Engineer: The target is aminoglycoside phosphotransferase from Micromonospora.

Target sequence: MAFLDWDLAGPGRRIEDVAFAGWHWSALGGEADPAELARRCRLLCDAYEVAAPGVSLPRGDLVAVMLDQLDGTWRGIEAGADRDEPGMRRLRAAGAVDTVRGWHGWLRRHRATVEAALAAT

Starting minibinder: MISKKDKNLVEVSFLLMYRSLDRRDDPEEGLKIAKEVFKQLGIPEEILEEVESYIKNAIAKAKSSSSSSSISKKNKKKIKKSIKKLKKKVIKKL

In silico complex, binder last:
């Protein structure tokens, strides 16, 4: 599934980039482990703060940002498909809305676990 | 030797390079972050050096084809292609 069509141009907070990266590649849903999602996110945040002096990521916001990104992703596919955008119609026909909504539901259900694991660093 | 979960972390660090370029016009920030991820995962130093050399070369080529200090949309596309090719090469080595 191509993710480039749903990237927003323009400035954004670094935590939004970590969140976006964090939920890719089997991080959410079915077989996913909330503790592994937390480990991935912690490692990304740590690397960011070491590599970019002066950056302090608001890690407490991370899951909320992910939920917002997932919500915006499937809503954006629906809106684009409703406007007859060919790429969005193809994504909807391929089940992408249901898939992303499933990821959103999974993350919502496991939110407390992920946030607790992030805080325990 | 590297787990599937750690290979996925390598993959997402390349995604961070993408986003640092697109959203902040700063591919070198993305490279620094990816290198730190690789160090924490214990990725061999020769792979880190290859990644750094490859991406710095791609950035330099993109900047030398322009008299501007900013990276044009066309040159960002070239850097993105380089990141994608490098990711595939690195993942195969792991």
């Amino acid at each position: 599934m191509a993710f480039l069509d749903w990237d927003l141009a323009g400035p954004g907070r670094r935590i939004e980039d970590v969140a976006f990266a964090g939920w890719h590649w089997s991080a959410l849903g079915g077989e996913a482990d909330p503790a592994e999602l937390a480990r991935r996110c912690r490692l990304l945040c740590d690397a960011y703060e070491v590599a970019a002096p002066g950056v302090s990521l608001p890690r407490g916001d991370l899951v909320a940002v992910m939920l917002d990104q997932l919500d915006g992703t499937w809503r954006g596919i629906e809106a684009g498909a409703d406007r007859d955008e060919p790429g969005m119609r193809r994504l909807r026909a391929a089940g992408a809305v249901d898939t992303v909504r499933g990821w959103h539901g999974w993350l919502r259900r496991h939110r407390a676990t992920v946030e607790a694991a992030l805080a325990a660093t | 030797m590297i787990s599937k979960k750690d290979k996925n972390l390598v993959e997402v660090s390349f995604l961070l390079m993408y986003r640092s370029l697109d959203r902040r016009d700063d591919p070198e920030e993305g490279l620094k972050i990816a290198k730190e991820v690789f160090k924490q995962l214990g990725i061999p130093e020769e792979i880190l050096e290859e990644v750094e050399s490859y991406i710095k070369n791609a950035i330099a080529k993109a900047k030398s084809s322009s008299s501007s200090s900013s990276i044009s949309k066309k040159n960002k596309k070239k850097i993105k292609k380089s990141i994608k090719k490098l990711k595939k090469k690195v993942i195969k080595k792991l």

Analyst: Every structure and outcome here is predicted, and none is measured.

Engineer: In the first round, does the binder mutation R19K improve or worsen binding?

Analyst: It worsens predicted binding, so R19 stays. Lysine at this first-helix position still lies against target D17 and F20, but loses the salt bridge to D17. Charge alone seems insufficient: arginine's longer reach and broad guanidinium group probably suit that carboxylate better.

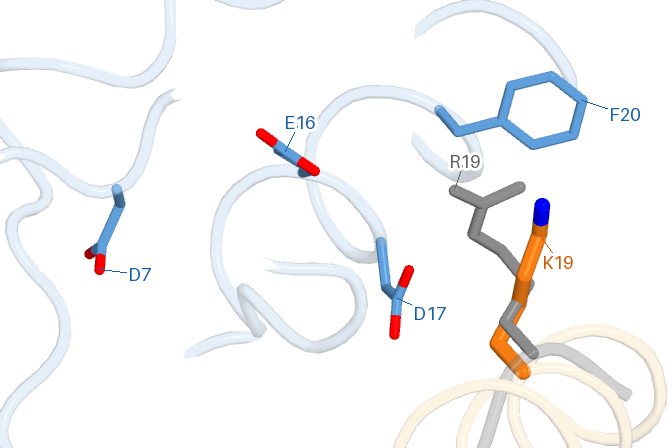
R19K with target D7, E16, D17 and F20, showing the old side chain in gray, the new in orange and the target's in blue. Only one of the repeated predictions is pictured each time, with dashes for its possible hydrogen bonds; only those that persist from model to model count as bonds in the text.

Engineer: Would E29L tighten or loosen the grip?

Analyst: Tighten it, by prediction, and this becomes the working design. On the second helix, glutamate forms a salt bridge with target R14; leucine instead settles against target Y48 and A51. Covering that hydrophobic patch is probably worth more than the ion pair.

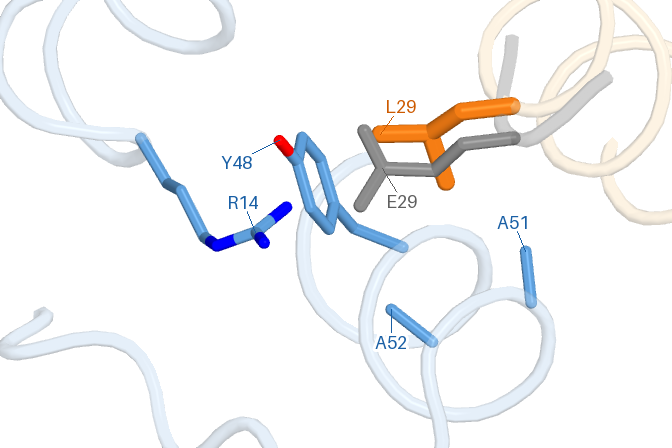
E29L with target R14, Y48, A51 and A52.

Engineer: Is D22E a better binder, worse or equivalent?

Analyst: Equivalent as modelled, so it is not kept. Neither side chain makes lasting contact with the target, which may be why the extra length matters little.

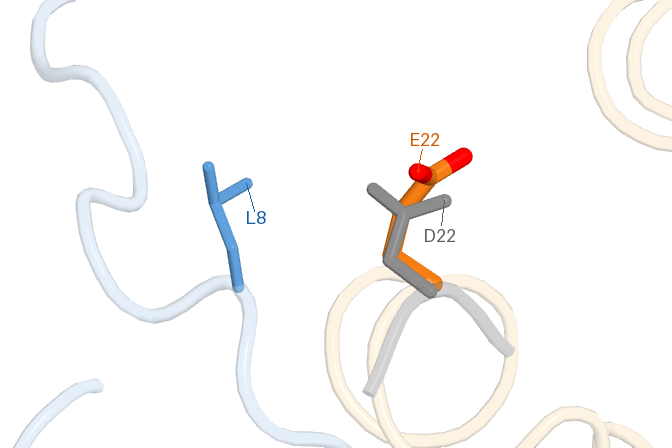
D22E with target L8.

Engineer: Is Q40R likely to strengthen binding?

Analyst: No, it is predicted to be neutral, and Q40 stays. Glutamine on the second helix rests on target L43, while arginine only brushes target L43, D46, A47 and V50, forming no salt bridge with the aspartate.

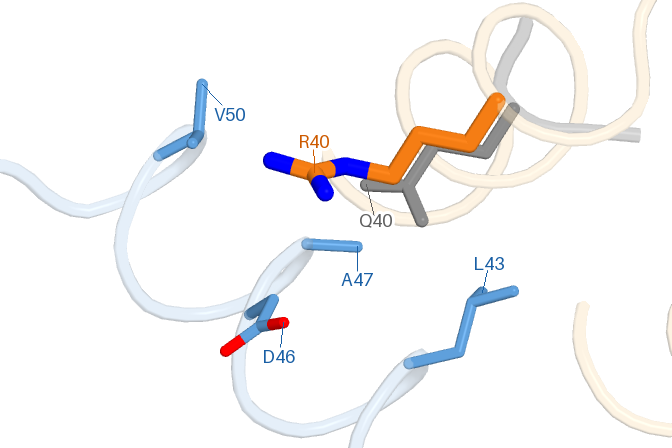
Q40R with target L43, D46, A47 and V50.

Engineer: Relative to the working design, would L9Y, L16V and D22N together raise or lower binding?

Analyst: They are expected to lower it, and are dropped. Tyrosine reaches target W25 and hydrogen-bonds to the backbone of target R40, but leaves L44. The shorter valine trades target D17 and A21 for L44, and position 22 stays unengaged. Binder D6 also loses its salt bridge to target R39. No single mutation can be blamed.

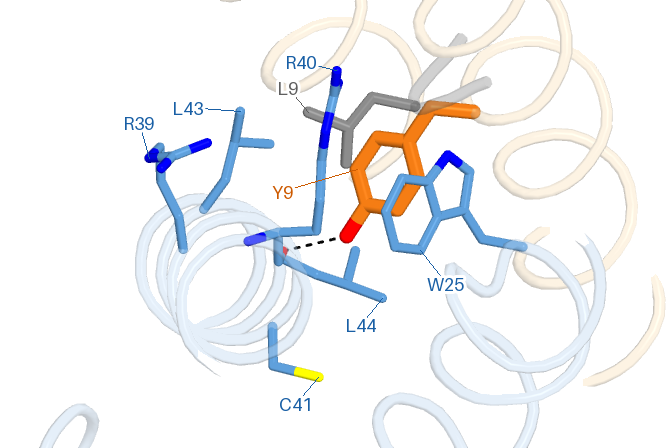
L9Y with target W25, R40, L43 and L44.

Engineer: With K5E, N8Q and V12S, would the binder hold on more firmly?

Analyst: Yes, the predicted hold is firmer, and all three join E29L in the working design. Where asparagine only grazes the target, glutamine lies against target W25 and hydrogen-bonds to R40. Serine keeps valine's contact with target L44 and adds a hydrogen bond to the backbone of A21. Position 5 touches target E36 either way. The new hydrogen bonds plausibly help, though no mutation is isolated.

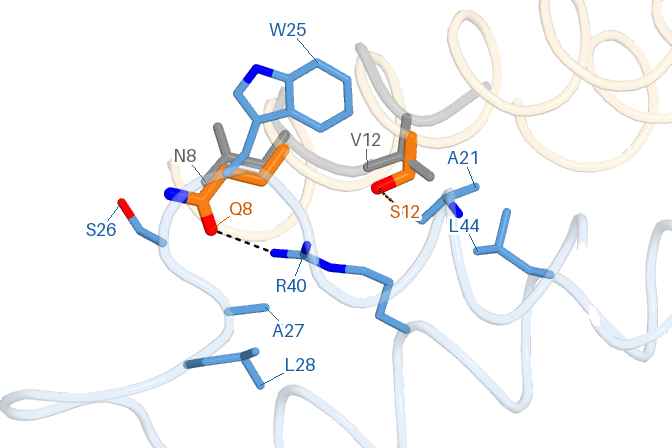
V12S and N8Q with target A21, W25, S26, R40 and L44.

Engineer: Do E5Q, Q40H and L41R improve or worsen binding?

Analyst: They worsen predicted binding greatly and are discarded. Their own contacts change little, but binder D6 loses its bridge to target R39, and binder V37 leaves target L43. An arginine near target R39 might be repelled, though the contacts do not fully explain so large a drop.

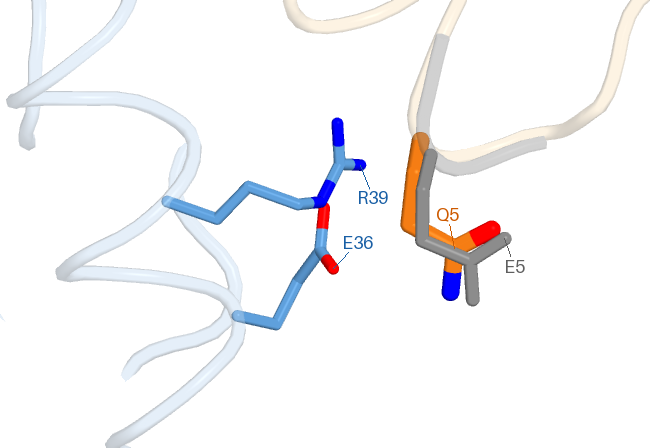
E5Q with target E36 and R39.

Engineer: Would E11Q tighten or loosen the grip?

Analyst: Neither, by prediction, so E11 stays. Both side chains lie against target W25 and hydrogen-bond to it, suggesting that the negative charge is dispensable here.

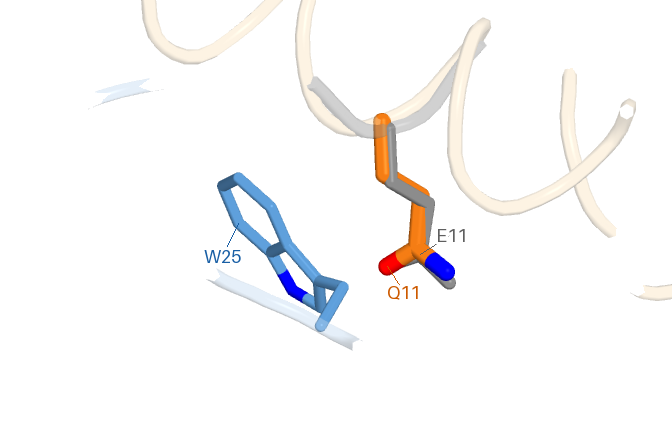
E11Q with target W25.

Engineer: How does L41Q compare: better, worse or equivalent?

Analyst: A worse binder as modelled, so L41 stays. Leucine skims target R39 and L43, glutamine only L43. Among other shifts, binder D6 loses its bridge to target R39 and binder L16 leaves target V18. Leucine may help indirectly, by positioning the binder's helices.

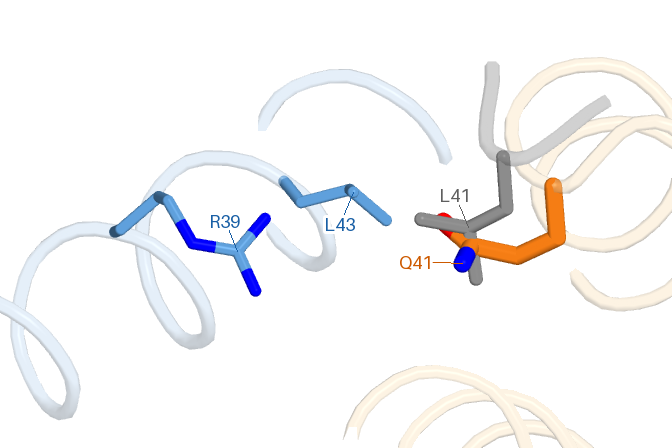
L41Q with target R39 and L43.

Engineer: Are E5D, S13Y and V37E likely to strengthen binding?

Analyst: No, predicted binding is much weaker, and none is kept. The binder shifts, position 5 loses target E36, and position 37 moves from target L43 to A47. Tyrosine, like serine, hardly reaches target L44. A carboxylate on this nonpolar surface could be costly, but the other mutations may contribute.

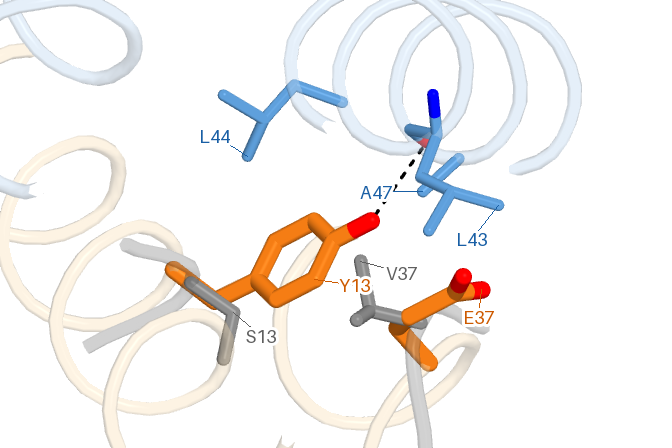
V37E and S13Y with target L43, L44 and A47.

Engineer: Would L9K, R19N and E36Y raise or lower binding?

Analyst: They are expected to lower it sharply, so the working design stands. The binder sits differently: position 9 loses target R40, L43 and L44, and position 19 loses target D17 and F20. Tyrosine keeps target A47 and V50 and adds L43. Removing both a hydrophobic anchor and a salt bridge is a plausible cause.

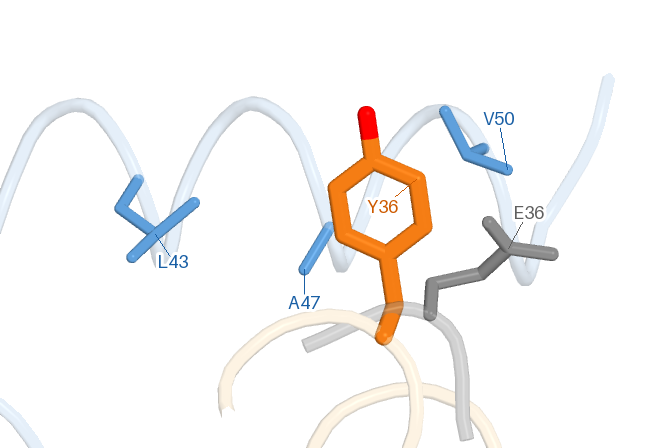
Binder E36Y with target L43, A47 and V50.

Engineer: With L9F, L29R and L41F, would the hold be firmer?

Analyst: No, it is predicted to be far weaker, and all are dropped. The variant cannot be placed reliably, so its contacts are unknown. The replaced leucines include two well-seated ones: L9 against target R40, L43 and L44, and L29 against target Y48 and A51.

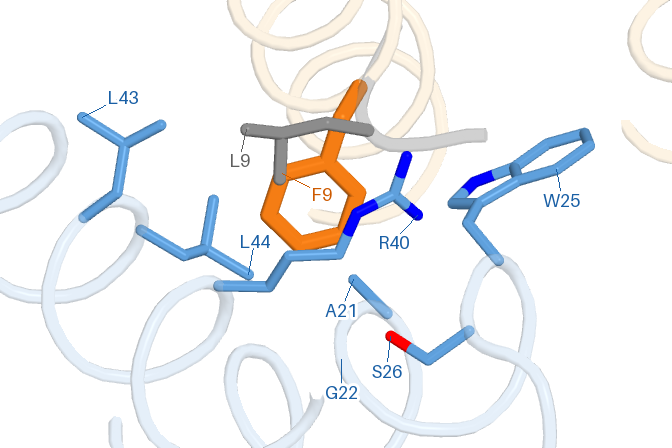
L9F with target A21, W25, R40, L43 and L44.

Engineer: Does E11K improve or worsen binding?

Analyst: It worsens predicted binding greatly, so E11 stays. The hydrogen bond and packing with target W25 vanish, and the binder adopts another orientation. Glutamate and glutamine can both accept a hydrogen bond from tryptophan's ring NH. Lysine cannot, which may explain the loss, along with its positive charge.

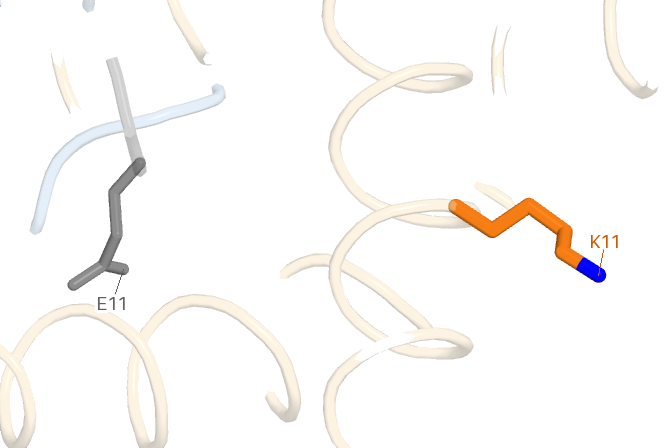
E11K, with the old binder laid onto the new pose and no target residue close enough to draw.

Engineer: Would Q40V tighten or loosen the grip?

Analyst: Neither, as modelled, and it is not kept. Valine rests on target L43 just as glutamine does. With arginine also neutral, this position appears tolerant.

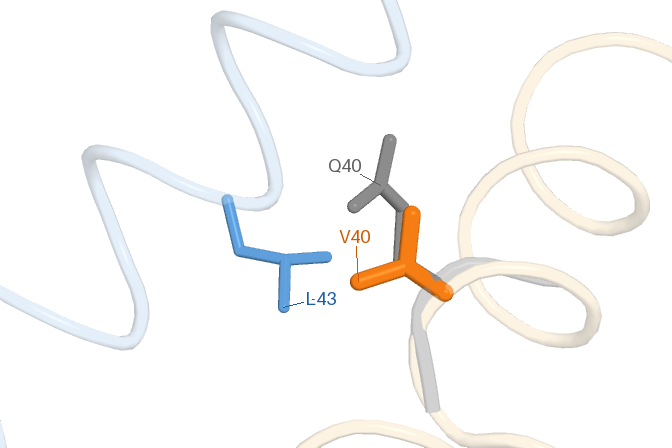
Q40V with target L43.

Engineer: Is L9F alone better, worse or equivalent?

Analyst: A worse binder by prediction, so L9 stays. Phenylalanine keeps target R40, L43 and L44 and adds W25, but binder Q8 loses its hydrogen bond to target R40, and binder E11 its packing with target W25. Despite some new contacts elsewhere, the ring may crowd its neighbors, which also fits the round containing L9Y.

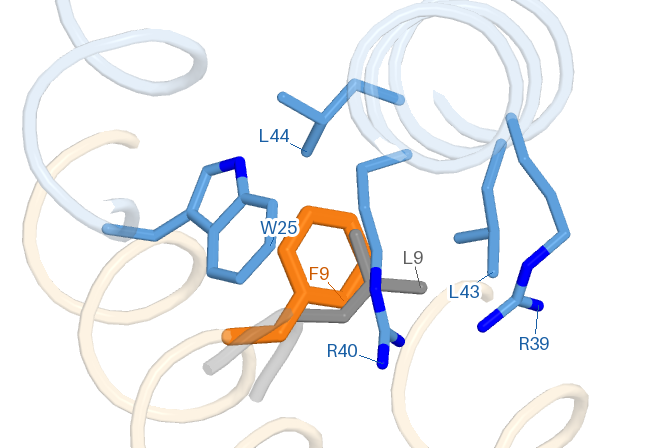
L9F with target W25, R39, R40, L43 and L44.

Engineer: Is R23H likely to strengthen binding?

Analyst: No, it is predicted to be neutral, and R23 stays. Arginine only grazes target P11, E16 and D17, and histidine P11 and D17, so there seems little to lose.

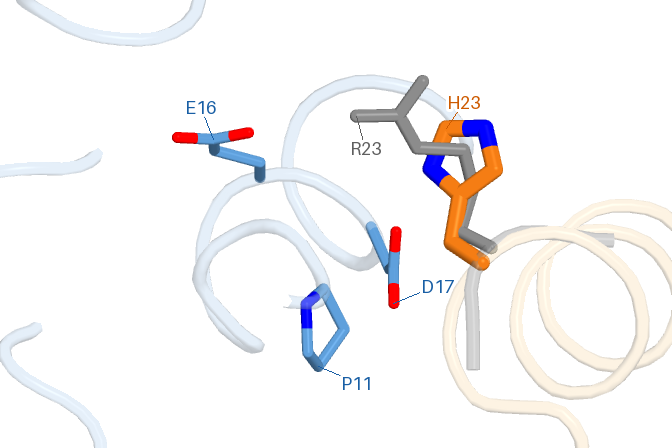
R23H with target P11, E16 and D17.

Engineer: Would R23M, K32Y and I33L raise or lower binding?

Analyst: They are expected to lower it greatly, and are discarded. In the working design, R23 is peripheral, K32 touches target A51, and I33 nestles among target A47, Y48 and A51. The variant has no dependable placement, leaving the cause unclear.

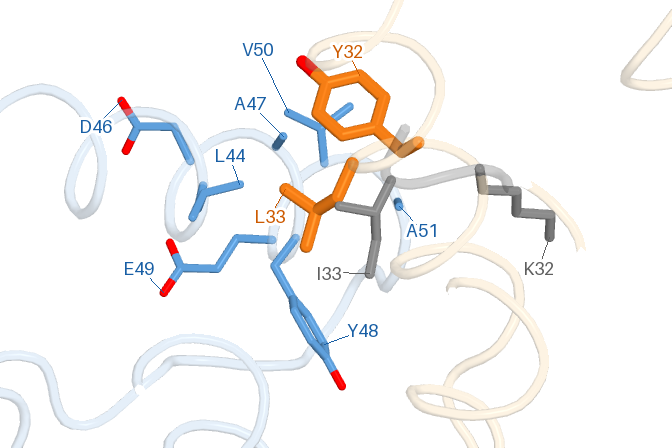
I33L and K32Y laid onto the earlier design's pose, with target A47, Y48, V50 and A51.

Engineer: With R23M, R24W and I33F, would the binder hold on more firmly?

Analyst: No, far less firmly by prediction, so none is kept. Methionine meets target G10 and P11. Tryptophan hydrogen-bonds to target D17, but lacks arginine's salt bridge there and its hydrogen bond to the G12 backbone. Phenylalanine trades target A51 for L44, while binder L29 leaves target Y48. Lost charge pairing and crowding could both contribute.

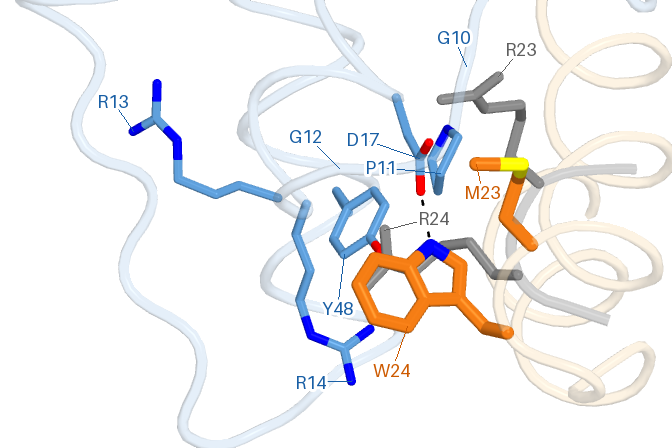
R24W and R23M with target G10, P11, G12, R14 and D17.

Engineer: Which design is best overall?

Analyst: The one carrying K5E, N8Q, V12S and E29L. It is predicted to bind far better than the start, with a confidently modelled interface.

Final sequence: MISKEDKQLVESSFLLMYRSLDRRDDPELGLKIAKEVFKQLGIPEEILEEVESYIKNAIAKAKSSSSSSSISKKNKKKIKKSIKKLKKKVIKKL

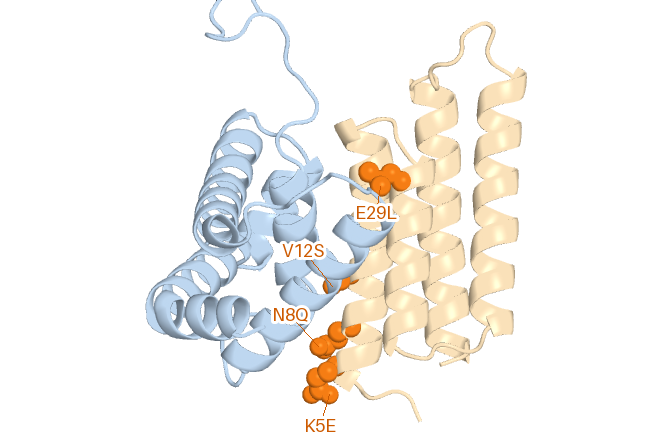
The final complex, with the target pale blue, the binder pale orange and the side chains changed from the start as orange spheres.

Engineer: What does this target want from a binder?

Analyst: The predictions favor two helices presenting hydrophobic side chains alongside well-placed polar ones. On the first, binder L9 covers target L43 and L44, while binder L15 and L16 cover the surface around target A21. Binder position 11 suits a hydrogen-bond acceptor for target W25, and arginines at 19 and 24 pair with target D17. Binder Q8 and S12 add hydrogen bonds, though their benefit appears only jointly with E5.

On the second helix, they favor leucine at 29 beside I33, over target Y48 and A51, with binder V37 and L41 near target L43. Binder positions 22, 23 and 40 tolerate the single mutations tried.

They disfavor lysine at binder 11 or 19, an aromatic ring at 9 and glutamine at 41. More tentatively, since the evidence is indirect or comes from combined mutations, they argue against putting charges on the hydrophobic face or disturbing the bridge from binder D6 to target R39.